# Nanobody variants against a HARE-type helix-turn-helix protein

The target is an HTH HARE-type domain-containing protein from Pirellulaceae, and the sequence shown may be one domain of it.

Target sequence: MKKAIHEIAADILSEHKKPMTADEIYGVIVAGGLYEFKAQNPKNVLRNQLRRHSTNVSGAHQASKAIFMMASNGQFTLA

Starting nanobody (VHH): EVQLVESGGGVVQPGGSLRLSCAASGFTISLYIMYWYRQAAGIERELIASISNSGSKSYVDSVKGRFTISRDNSENTMYLQMNSLRAEDTGLYYCAALVVDHRTRRPRLYWGQGTLVTVSS

Here is the predicted structure of the unmutated complex.
């Protein structure tokens, strides 16, 4: 069973049911061992995936379906 | 077994101070995000403060400058120092933690039972 990092973030947001920053989501992922990061800057990997799946992001790399909303203060919720 | 137990609530006059404690068992608080919520009568629970595993602290505007979240990892206990209390701070105060259930590998939000804070003249 392999979940993509954006799916793991969605599970976390669904359980918390309140806005969360990328740092908060990252902390839960690391503490729970929910994802094996291989990049040198794993927090940026998470941030990029959150943005790519957010309703207020467009461009060549936007995911096919947005599942998050990103607030101006940097917090994320489910769309 | 994850458990959270709040204490330190009571009755104080406006302008007073209280320190709430949240004793945790079944997990290490420094590894997870810990939260304080409050609930006034007839209102949904409101997140008021959080502390991340890196020690980063966050507050809602209504408590900034008056409340301080902290933790003592050696006691596995989180605190909320509440100063300059107002009548509108009256409510049931809960600690919470977003802990990954080891068996299911799913995040779950665990709650304490709450401690009552009453601010009245």
């Amino acid at each position: 069973m392999k979940k993509a990092i954006h799916e793991i973030a969605a599970d976390i947001l669904s359980e918390h049911k309140k806005p969360m920053t990328a740092d908060e989501i990252y902390g839960v992922i690391v503490a729970g061992g929910l994802y094996e990061f291989k990049a040198q800057n794993p927090k940026n990997v998470l941030r990029n995936q959150l943005r790519r799946h957010s309703t207020n992001v467009s461009g060549a790399h936007q995911a096919s379906k947005a599942i998050f909303m990103m607030a101006s203060n940097g917090q994320f919720t489910l769309a | 077994e994850v458990q959270l137990v709040e204490s330190g609530g009571g009755v104080v006059q406006p302008g007073g101070s209280l320190r709430l404690s949240c004793a945790a068992s079944g997990f290490t608080i420094s590894l997870y995000i810990m939260y304080w919520y409050r609930q006034a009568a007839g209102i949904e629970r409101e997140l008021i403060a959080s502390i991340s595993n890196s020690g980063s602290k966050s507050y809602v505007d209504s408590v900034k400058g008056r409340f301080t979240i902290s933790r003592d990892n050696s006691e596995n206990t989180m605190y909320l120092q509440m100063n300059s209390l107002r009548a509108e701070d009256t409510g049931l105060y809960y600690c919470a933690a977003l802990v990954v259930d080891h068996r299911t590998r799913r995040p779950r939000l665990y709650w304490g039972q709450g401690t009552l804070v009453t601010v009245s003249s």

The site spans target helix residues D11, I12, E15, H16, E24, G27, V28, A31 and G32, and loop residues K3, K18, M20, G33 and L34. Numbering runs sequentially along each chain and follows no antibody scheme. All structures and outcomes here are computed rather than measured.

Design 1. The starting nanobody has no reliable modelled placement, so the contacts of its CDR2 residue K57 are unknown. Would K57T be expected to bind more weakly or more strongly? Prediction: probably neither; the two are roughly equal. The placement remains uncertain, and the start is still the best design so far.

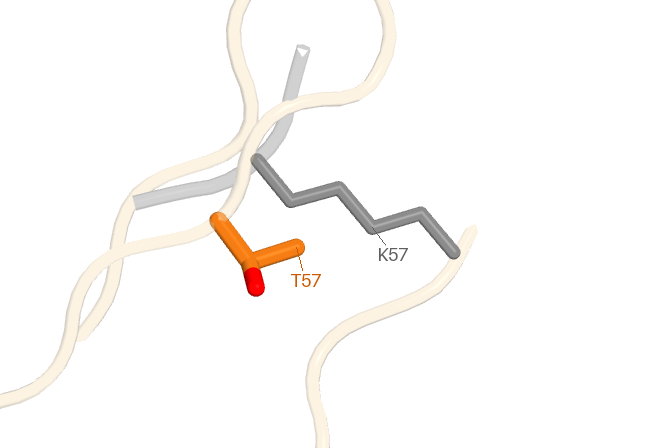
Binder swap K57T has no target residue near enough to draw; close-ups show the old side chain in gray, the new one in orange and target residues in blue. Here and below, any dashes link polar atoms that lie close in one sampled model; some don't hold up in repeat predictions, and the text doesn't count them.

Design 2. Binder Y32, in CDR1, likewise has no assignable contacts. Does Y32W outperform the best design so far in predicted binding? Prediction: yes, by a wide margin. The nanobody now takes a defined position, with its W32 against target V28, A31 and G32. The broad indole ring plausibly covers this patch of small, nonpolar residues better than tyrosine does. Y32W is carried forward.

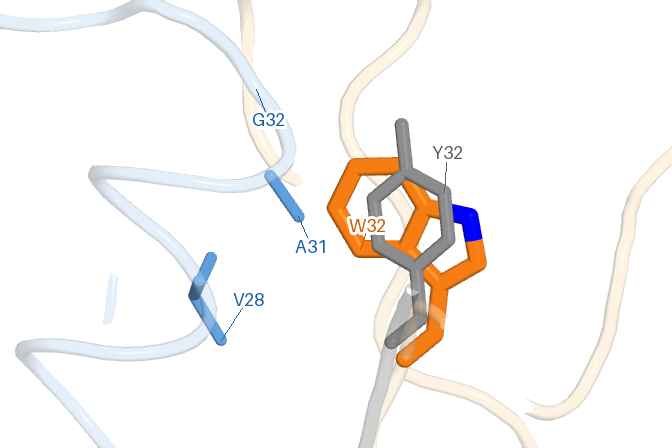
Binder swap Y32W, with target V28, A31 and G32.

Design 3. Binder L98, in CDR3, rests against target E15, H16 and M20. Is L98V likely to gain or lose affinity? Prediction: likely to gain. Valine keeps the contacts with E15 and H16 but leaves M20. Elsewhere, binder L31 meets target A31, binder S52 hydrogen-bonds to target E24, binder I33 trades target E24 and V28 for H16, and binder W32 loses target G32. The shorter side chain may let the neighbouring loops settle more favorably. L98V is carried forward with Y32W.

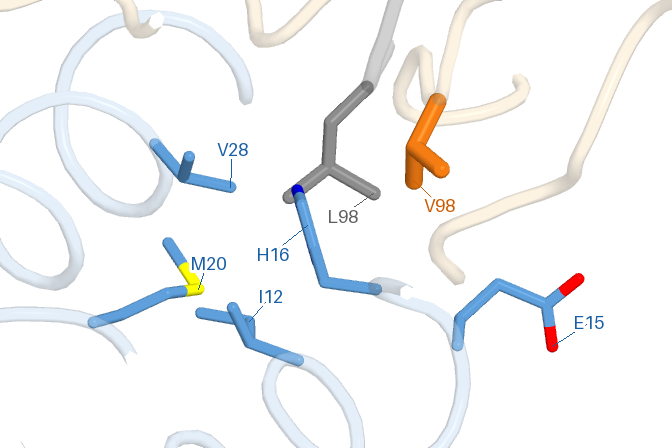
Binder swap L98V, with target I12, E15, H16, M20 and V28.

Design 4. Binder R105, in CDR3, hydrogen-bonds to the backbone of target G33. Does R105W belong under stronger binder, weaker binder or no change? Prediction: a much weaker binder. The variant has no dependable placement. A rigid ring probably cannot reproduce the bond made by arginine's long, flexible side chain, and R105 stays.

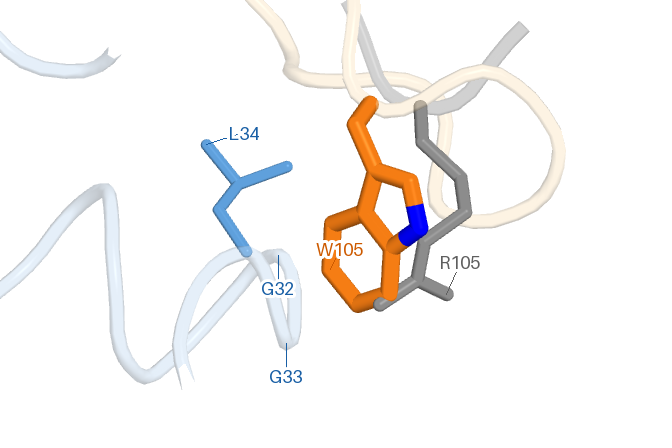
Binder swap R105W, laid onto the earlier design's pose, with target G32, G33 and L34.

Design 5. Binder W32 lies against target A31. What is W32S likely to do to binding? Prediction: likely diminish it greatly. The nanobody no longer settles in a clear position. Serine is small and polar, so it presumably leaves bare the surface that the indole covers. W32 stays.

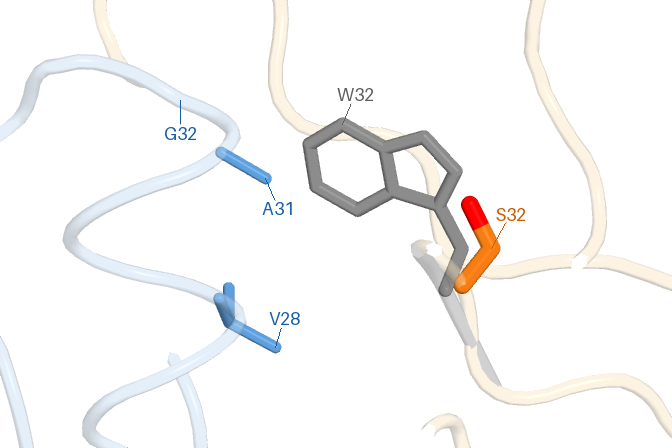
Binder swap W32S, laid onto the earlier design's pose, with target V28, A31 and G32.

Design 6. Binder Y35, in CDR1, hydrogen-bonds to the backbone of target K17. Would Y35W be expected to bind more weakly or more strongly than the best design so far? Prediction: far more weakly, most likely. No trustworthy arrangement of the complex emerges. Tryptophan lacks tyrosine's hydroxyl and may be too wide for this spot, so Y35 stays.

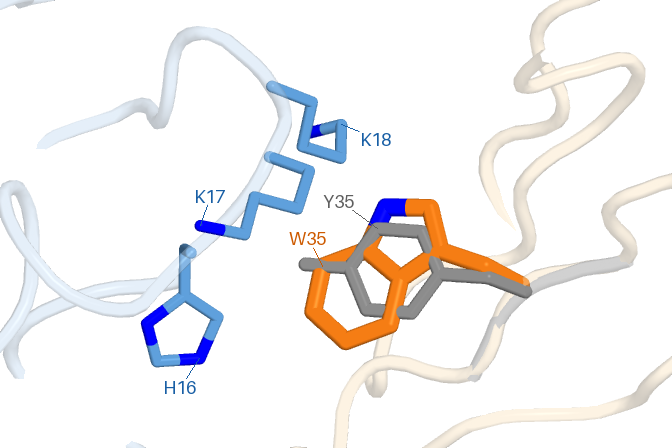
Binder swap Y35W, laid onto the earlier design's pose, with target H16, K17 and K18.

Design 7. Binder S58, in CDR2, makes no lasting contact with the target. Does S58D outperform the best design so far? Prediction: yes, it binds more strongly. The aspartate has no consistent target partner either, so the contacts do not explain the gain. S58D is carried forward, making Y32W/L98V/S58D the best design so far.

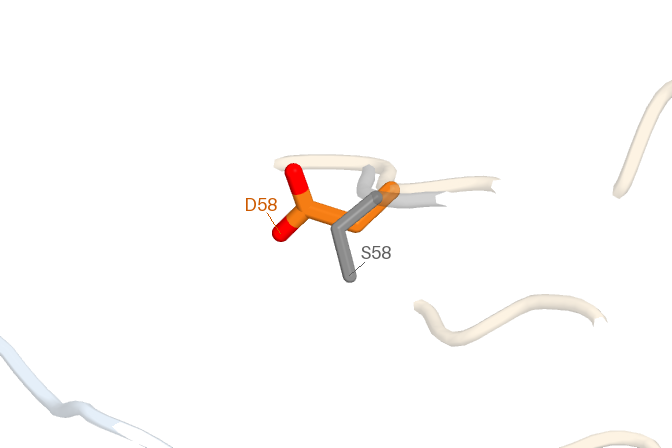
Binder swap S58D, with no target residue near enough to draw.

Design 8. Binder N53, in CDR2, sits against target E24 and hydrogen-bonds to its backbone. Is N53E likely to gain or lose affinity? Prediction: likely to lose a great deal. The placement becomes uncertain. Glutamate's side chain cannot donate a hydrogen bond and brings negative charge toward an acidic residue, either of which could account for the loss. N53 stays.

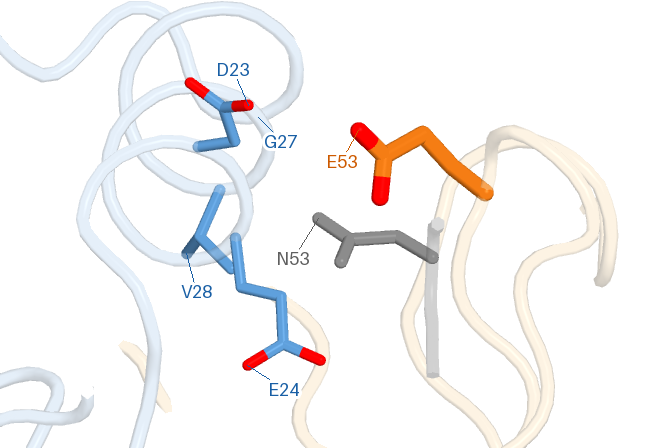
Binder swap N53E, with target D23, E24, G27 and V28.

Design 9. N53D replaces the same binder asparagine, bonded to the backbone of target E24, with a residue of nearly identical shape. Is the result a stronger binder, a weaker binder or no change? Prediction: a much weaker binder. It has no well-defined position and is set aside. Shape alone seems insufficient, which points to the amide's hydrogen-bond donor, its neutrality or both.

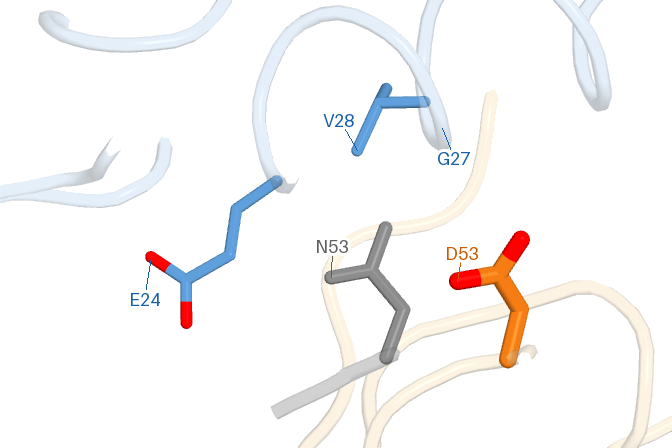
Binder swap N53D, with target E24, G27 and V28.

Design 10. In the best design so far, binder W32 covers target V28 and A31. What is W32Y, a return to the starting residue, likely to do to binding? Prediction: likely diminish it. Tyrosine reaches the same two residues, but its smaller, more polar ring probably buries them less effectively. W32 stays.

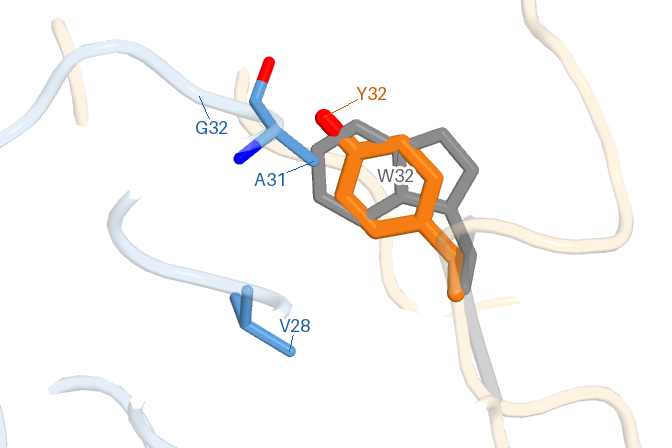
Binder swap W32Y, with target V28, A31 and G32.

Design 11. N53T puts a neutral hydroxyl side chain where the binder's asparagine bonds to the backbone of target E24. Would it be expected to bind more weakly or more strongly? Prediction: far more weakly, most likely. The variant cannot be placed reliably and is dropped. Since threonine is uncharged, repulsion cannot explain every loss here, and the reach and geometry of asparagine's donor group probably matter.

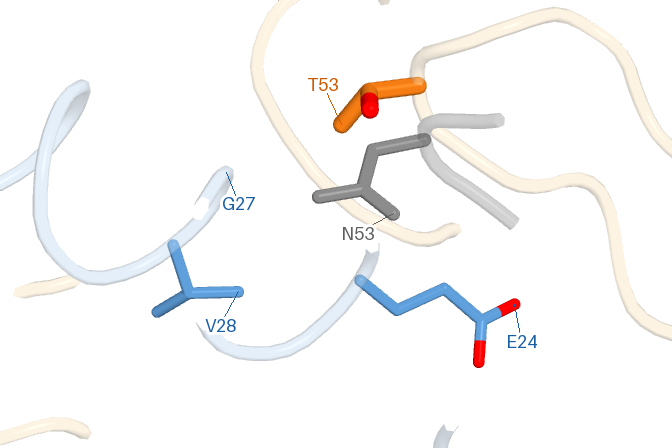
Binder swap N53T, with target E24, G27 and V28.

Design 12. In the best design so far, binder Y35 only grazes target H16 and K18. Does Y35L outperform that design in predicted binding? Prediction: no, it falls far short. The complex loses its defined arrangement, which such light contacts do little to explain. The tyrosine may also support the binder's own loops. Y35 stays.

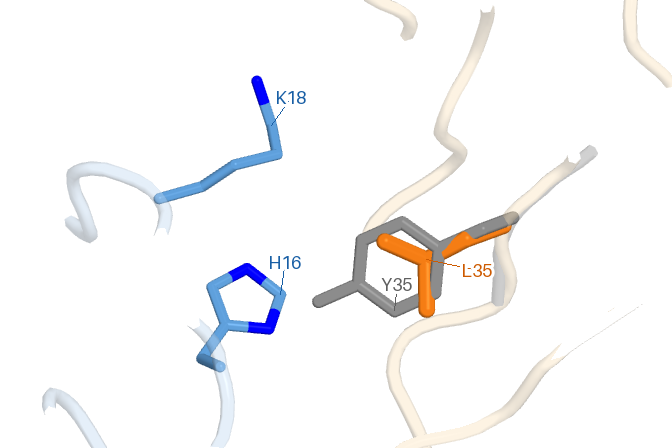
Binder swap Y35L, with target H16 and K18.

Design 13. Binder R108, in CDR3, just brushes target E15. Is R108K likely to gain or lose affinity? Prediction: likely neither; affinity probably holds. Lysine keeps both the positive charge and the faint contact, suggesting that arginine's particular shape matters little here. The swap is not carried forward.

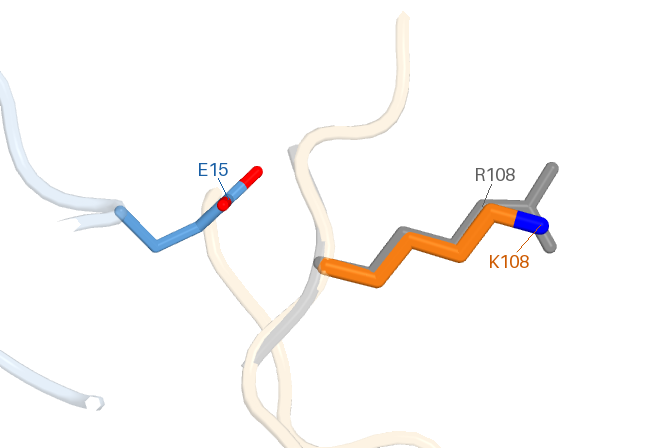
Binder swap R108K, with target E15.

Design 14. Binder I33, in CDR1, leans on target H16. Does I33K count as a stronger binder, a weaker binder or no change? Prediction: a much weaker binder. The nanobody sits differently on the target, with the new lysine against target G33. A long, charged side chain probably fits poorly where isoleucine meets the histidine. I33 stays.

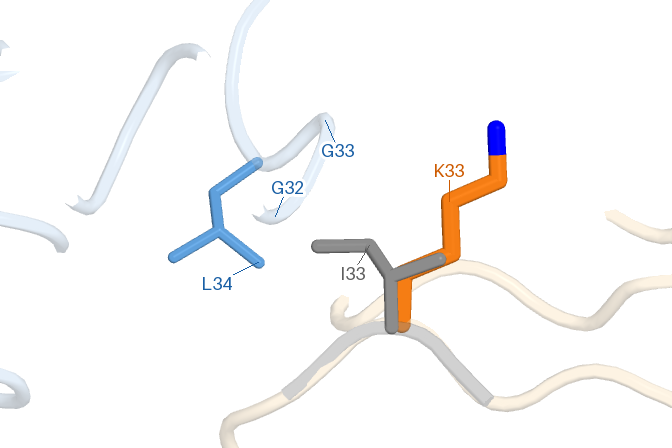
Binder swap I33K, with the old binder laid onto the new pose beside target G32, G33 and L34.

Design 15. Binder S52, in CDR2, touches target E24 and hydrogen-bonds to it. What is S52H likely to do to binding? Prediction: likely diminish it sharply. No reliable placement remains. Histidine can form hydrogen bonds, but its ring is probably too bulky for the close approach that a small hydroxyl allows. S52 stays.

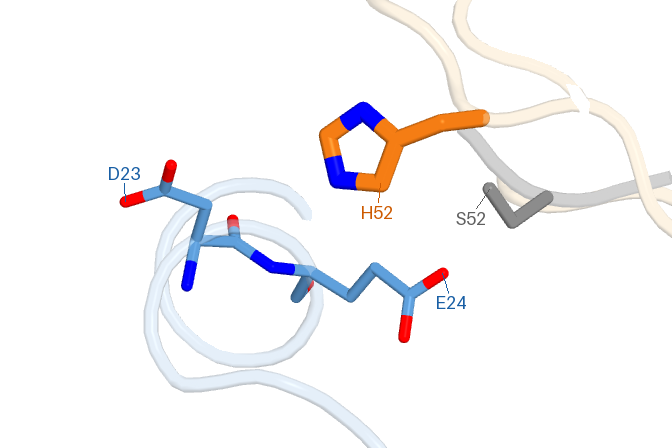
Binder swap S52H, with target D23 and E24.

Design 16. R108V removes the charge from the binder position that skims target E15. Would it be expected to bind more weakly or more strongly? Prediction: probably neither; binding is roughly equal. Valine still grazes E15, while binder P107 loses its contact with target I12. Positive charge at binder position 108 appears dispensable, and the best design so far is unchanged.

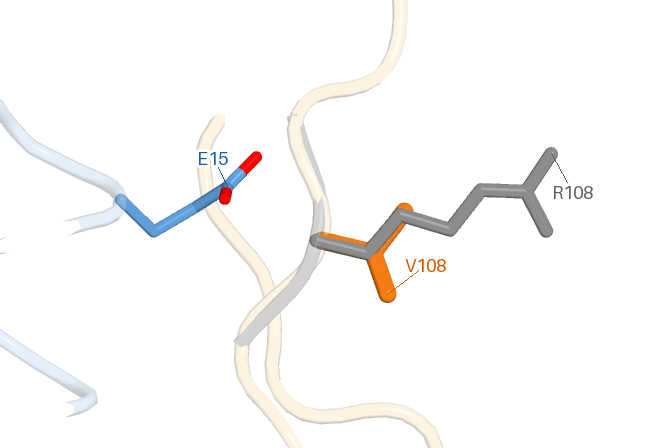
Binder swap R108V, with target E15.

Design 17. Y35Q puts a flexible amide where the binder's tyrosine lightly meets target H16 and K18. Does it outperform the best design so far? Prediction: no, it binds far more weakly. Glutamine hydrogen-bonds to the backbone of target H16, but binder N53 no longer packs against target E24, and binder S54 loses its hydrogen bond to that residue. Together with the tryptophan and leucine results, this suggests that tyrosine helps keep the wider interface aligned. Y35 stays.

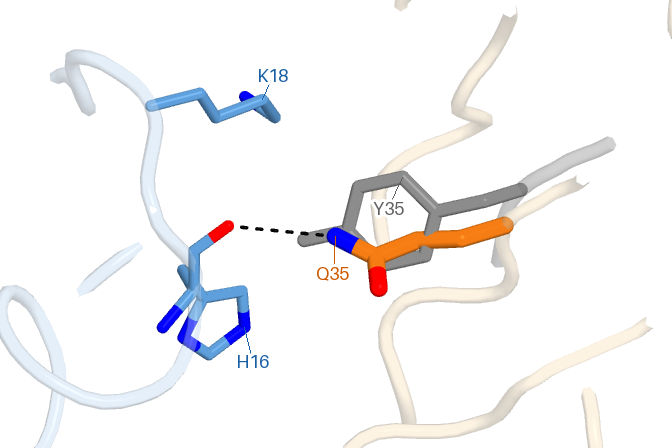
Binder swap Y35Q, with target H16 and K18.

Design 18. R105Q shortens and neutralizes the binder side chain that bonds to the backbone of target G33. Is it likely to gain or lose affinity? Prediction: likely to lose. Glutamine rests against target L34 without making that bond. The drop is milder than with tryptophan, perhaps because a flexible polar chain is easier to accommodate. R105 stays.

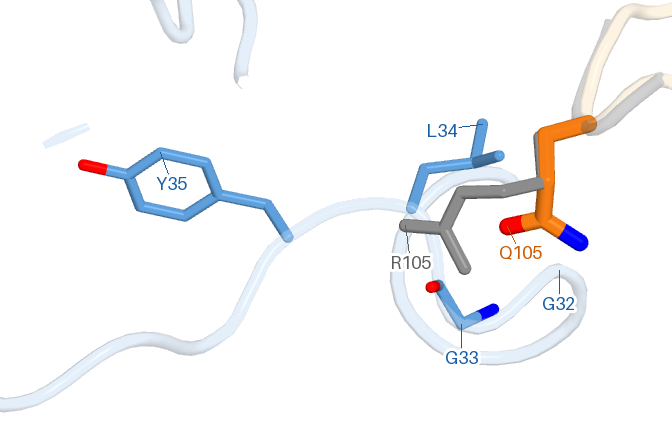
Binder swap R105Q, with target G32, G33, L34 and Y35.

Design 19. In the best design so far, binder K57 has no persistent target contact. Does K57T in this background give a stronger binder, a weaker binder or no change? Prediction: no appreciable change. Threonine also finds no steady partner, which fits a position outside the interface. The swap is not carried forward.

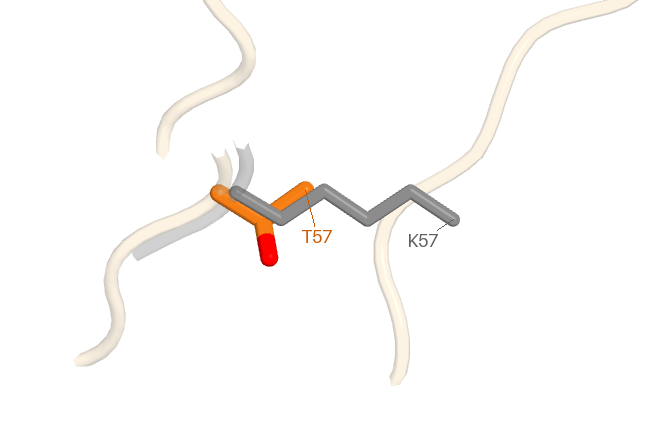
Binder swap K57T, with no target residue close enough to appear.

The best design overall is Y32W/L98V/S58D, from design 7. It has a confidently modelled interface and ranks far above the start in predicted binding.

Final sequence: EVQLVESGGGVVQPGGSLRLSCAASGFTISLWIMYWYRQAAGIERELIASISNSGSKDYVDSVKGRFTISRDNSENTMYLQMNSLRAEDTGLYYCAAVVVDHRTRRPRLYWGQGTLVTVSS

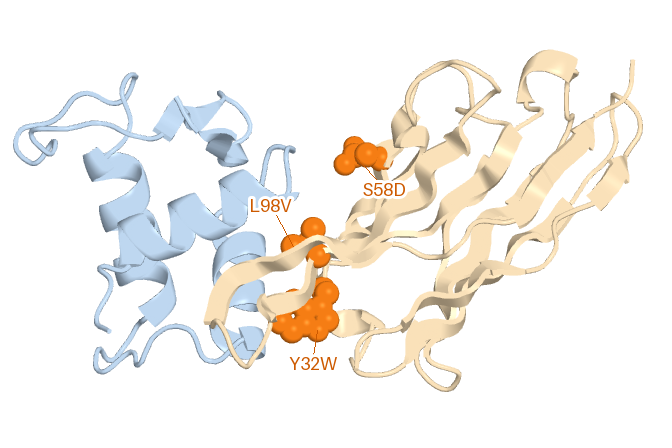
The whole final complex, with the target in pale blue, the binder in pale orange and the side chains that differ from the start as orange spheres.

What does this target want from a binder? In CDR1, the predictions favor nonpolar cover for the target's helices. Binder W32 lies over target V28 and A31, where tyrosine does less well and serine far less. Binder L31 also meets target A31, and binder I33 meets target H16. Tyrosine is preferred at binder position 35 despite its light contacts.

In CDR2, the predictions favor small, neutral hydrogen-bond donors, with binder S52, N53 and S54 gathered around target E24. Aspartate is preferred to serine at binder position 58, for reasons the contacts do not show.

In CDR3, they favor a compact valine at binder position 98, against target E15 and H16, and an arginine at binder position 105 that reaches the backbone of target G33. Other modelled contacts are untested by swaps: binder V100 lies on target G32 and L34, binder P107 lies on target D11, I12 and E15, and the backbone of binder L109 bonds to target E15. Binder R106 forms a salt bridge with target D11, though it sits near the like charge of target K3.

Binder positions 57 and 108 tolerate the swaps tried. Elsewhere on the binder, the predictions argue against shrinking W32, putting lysine at 33, adding bulk at 52, placing an acid or threonine at 53, and replacing Y35 or R105.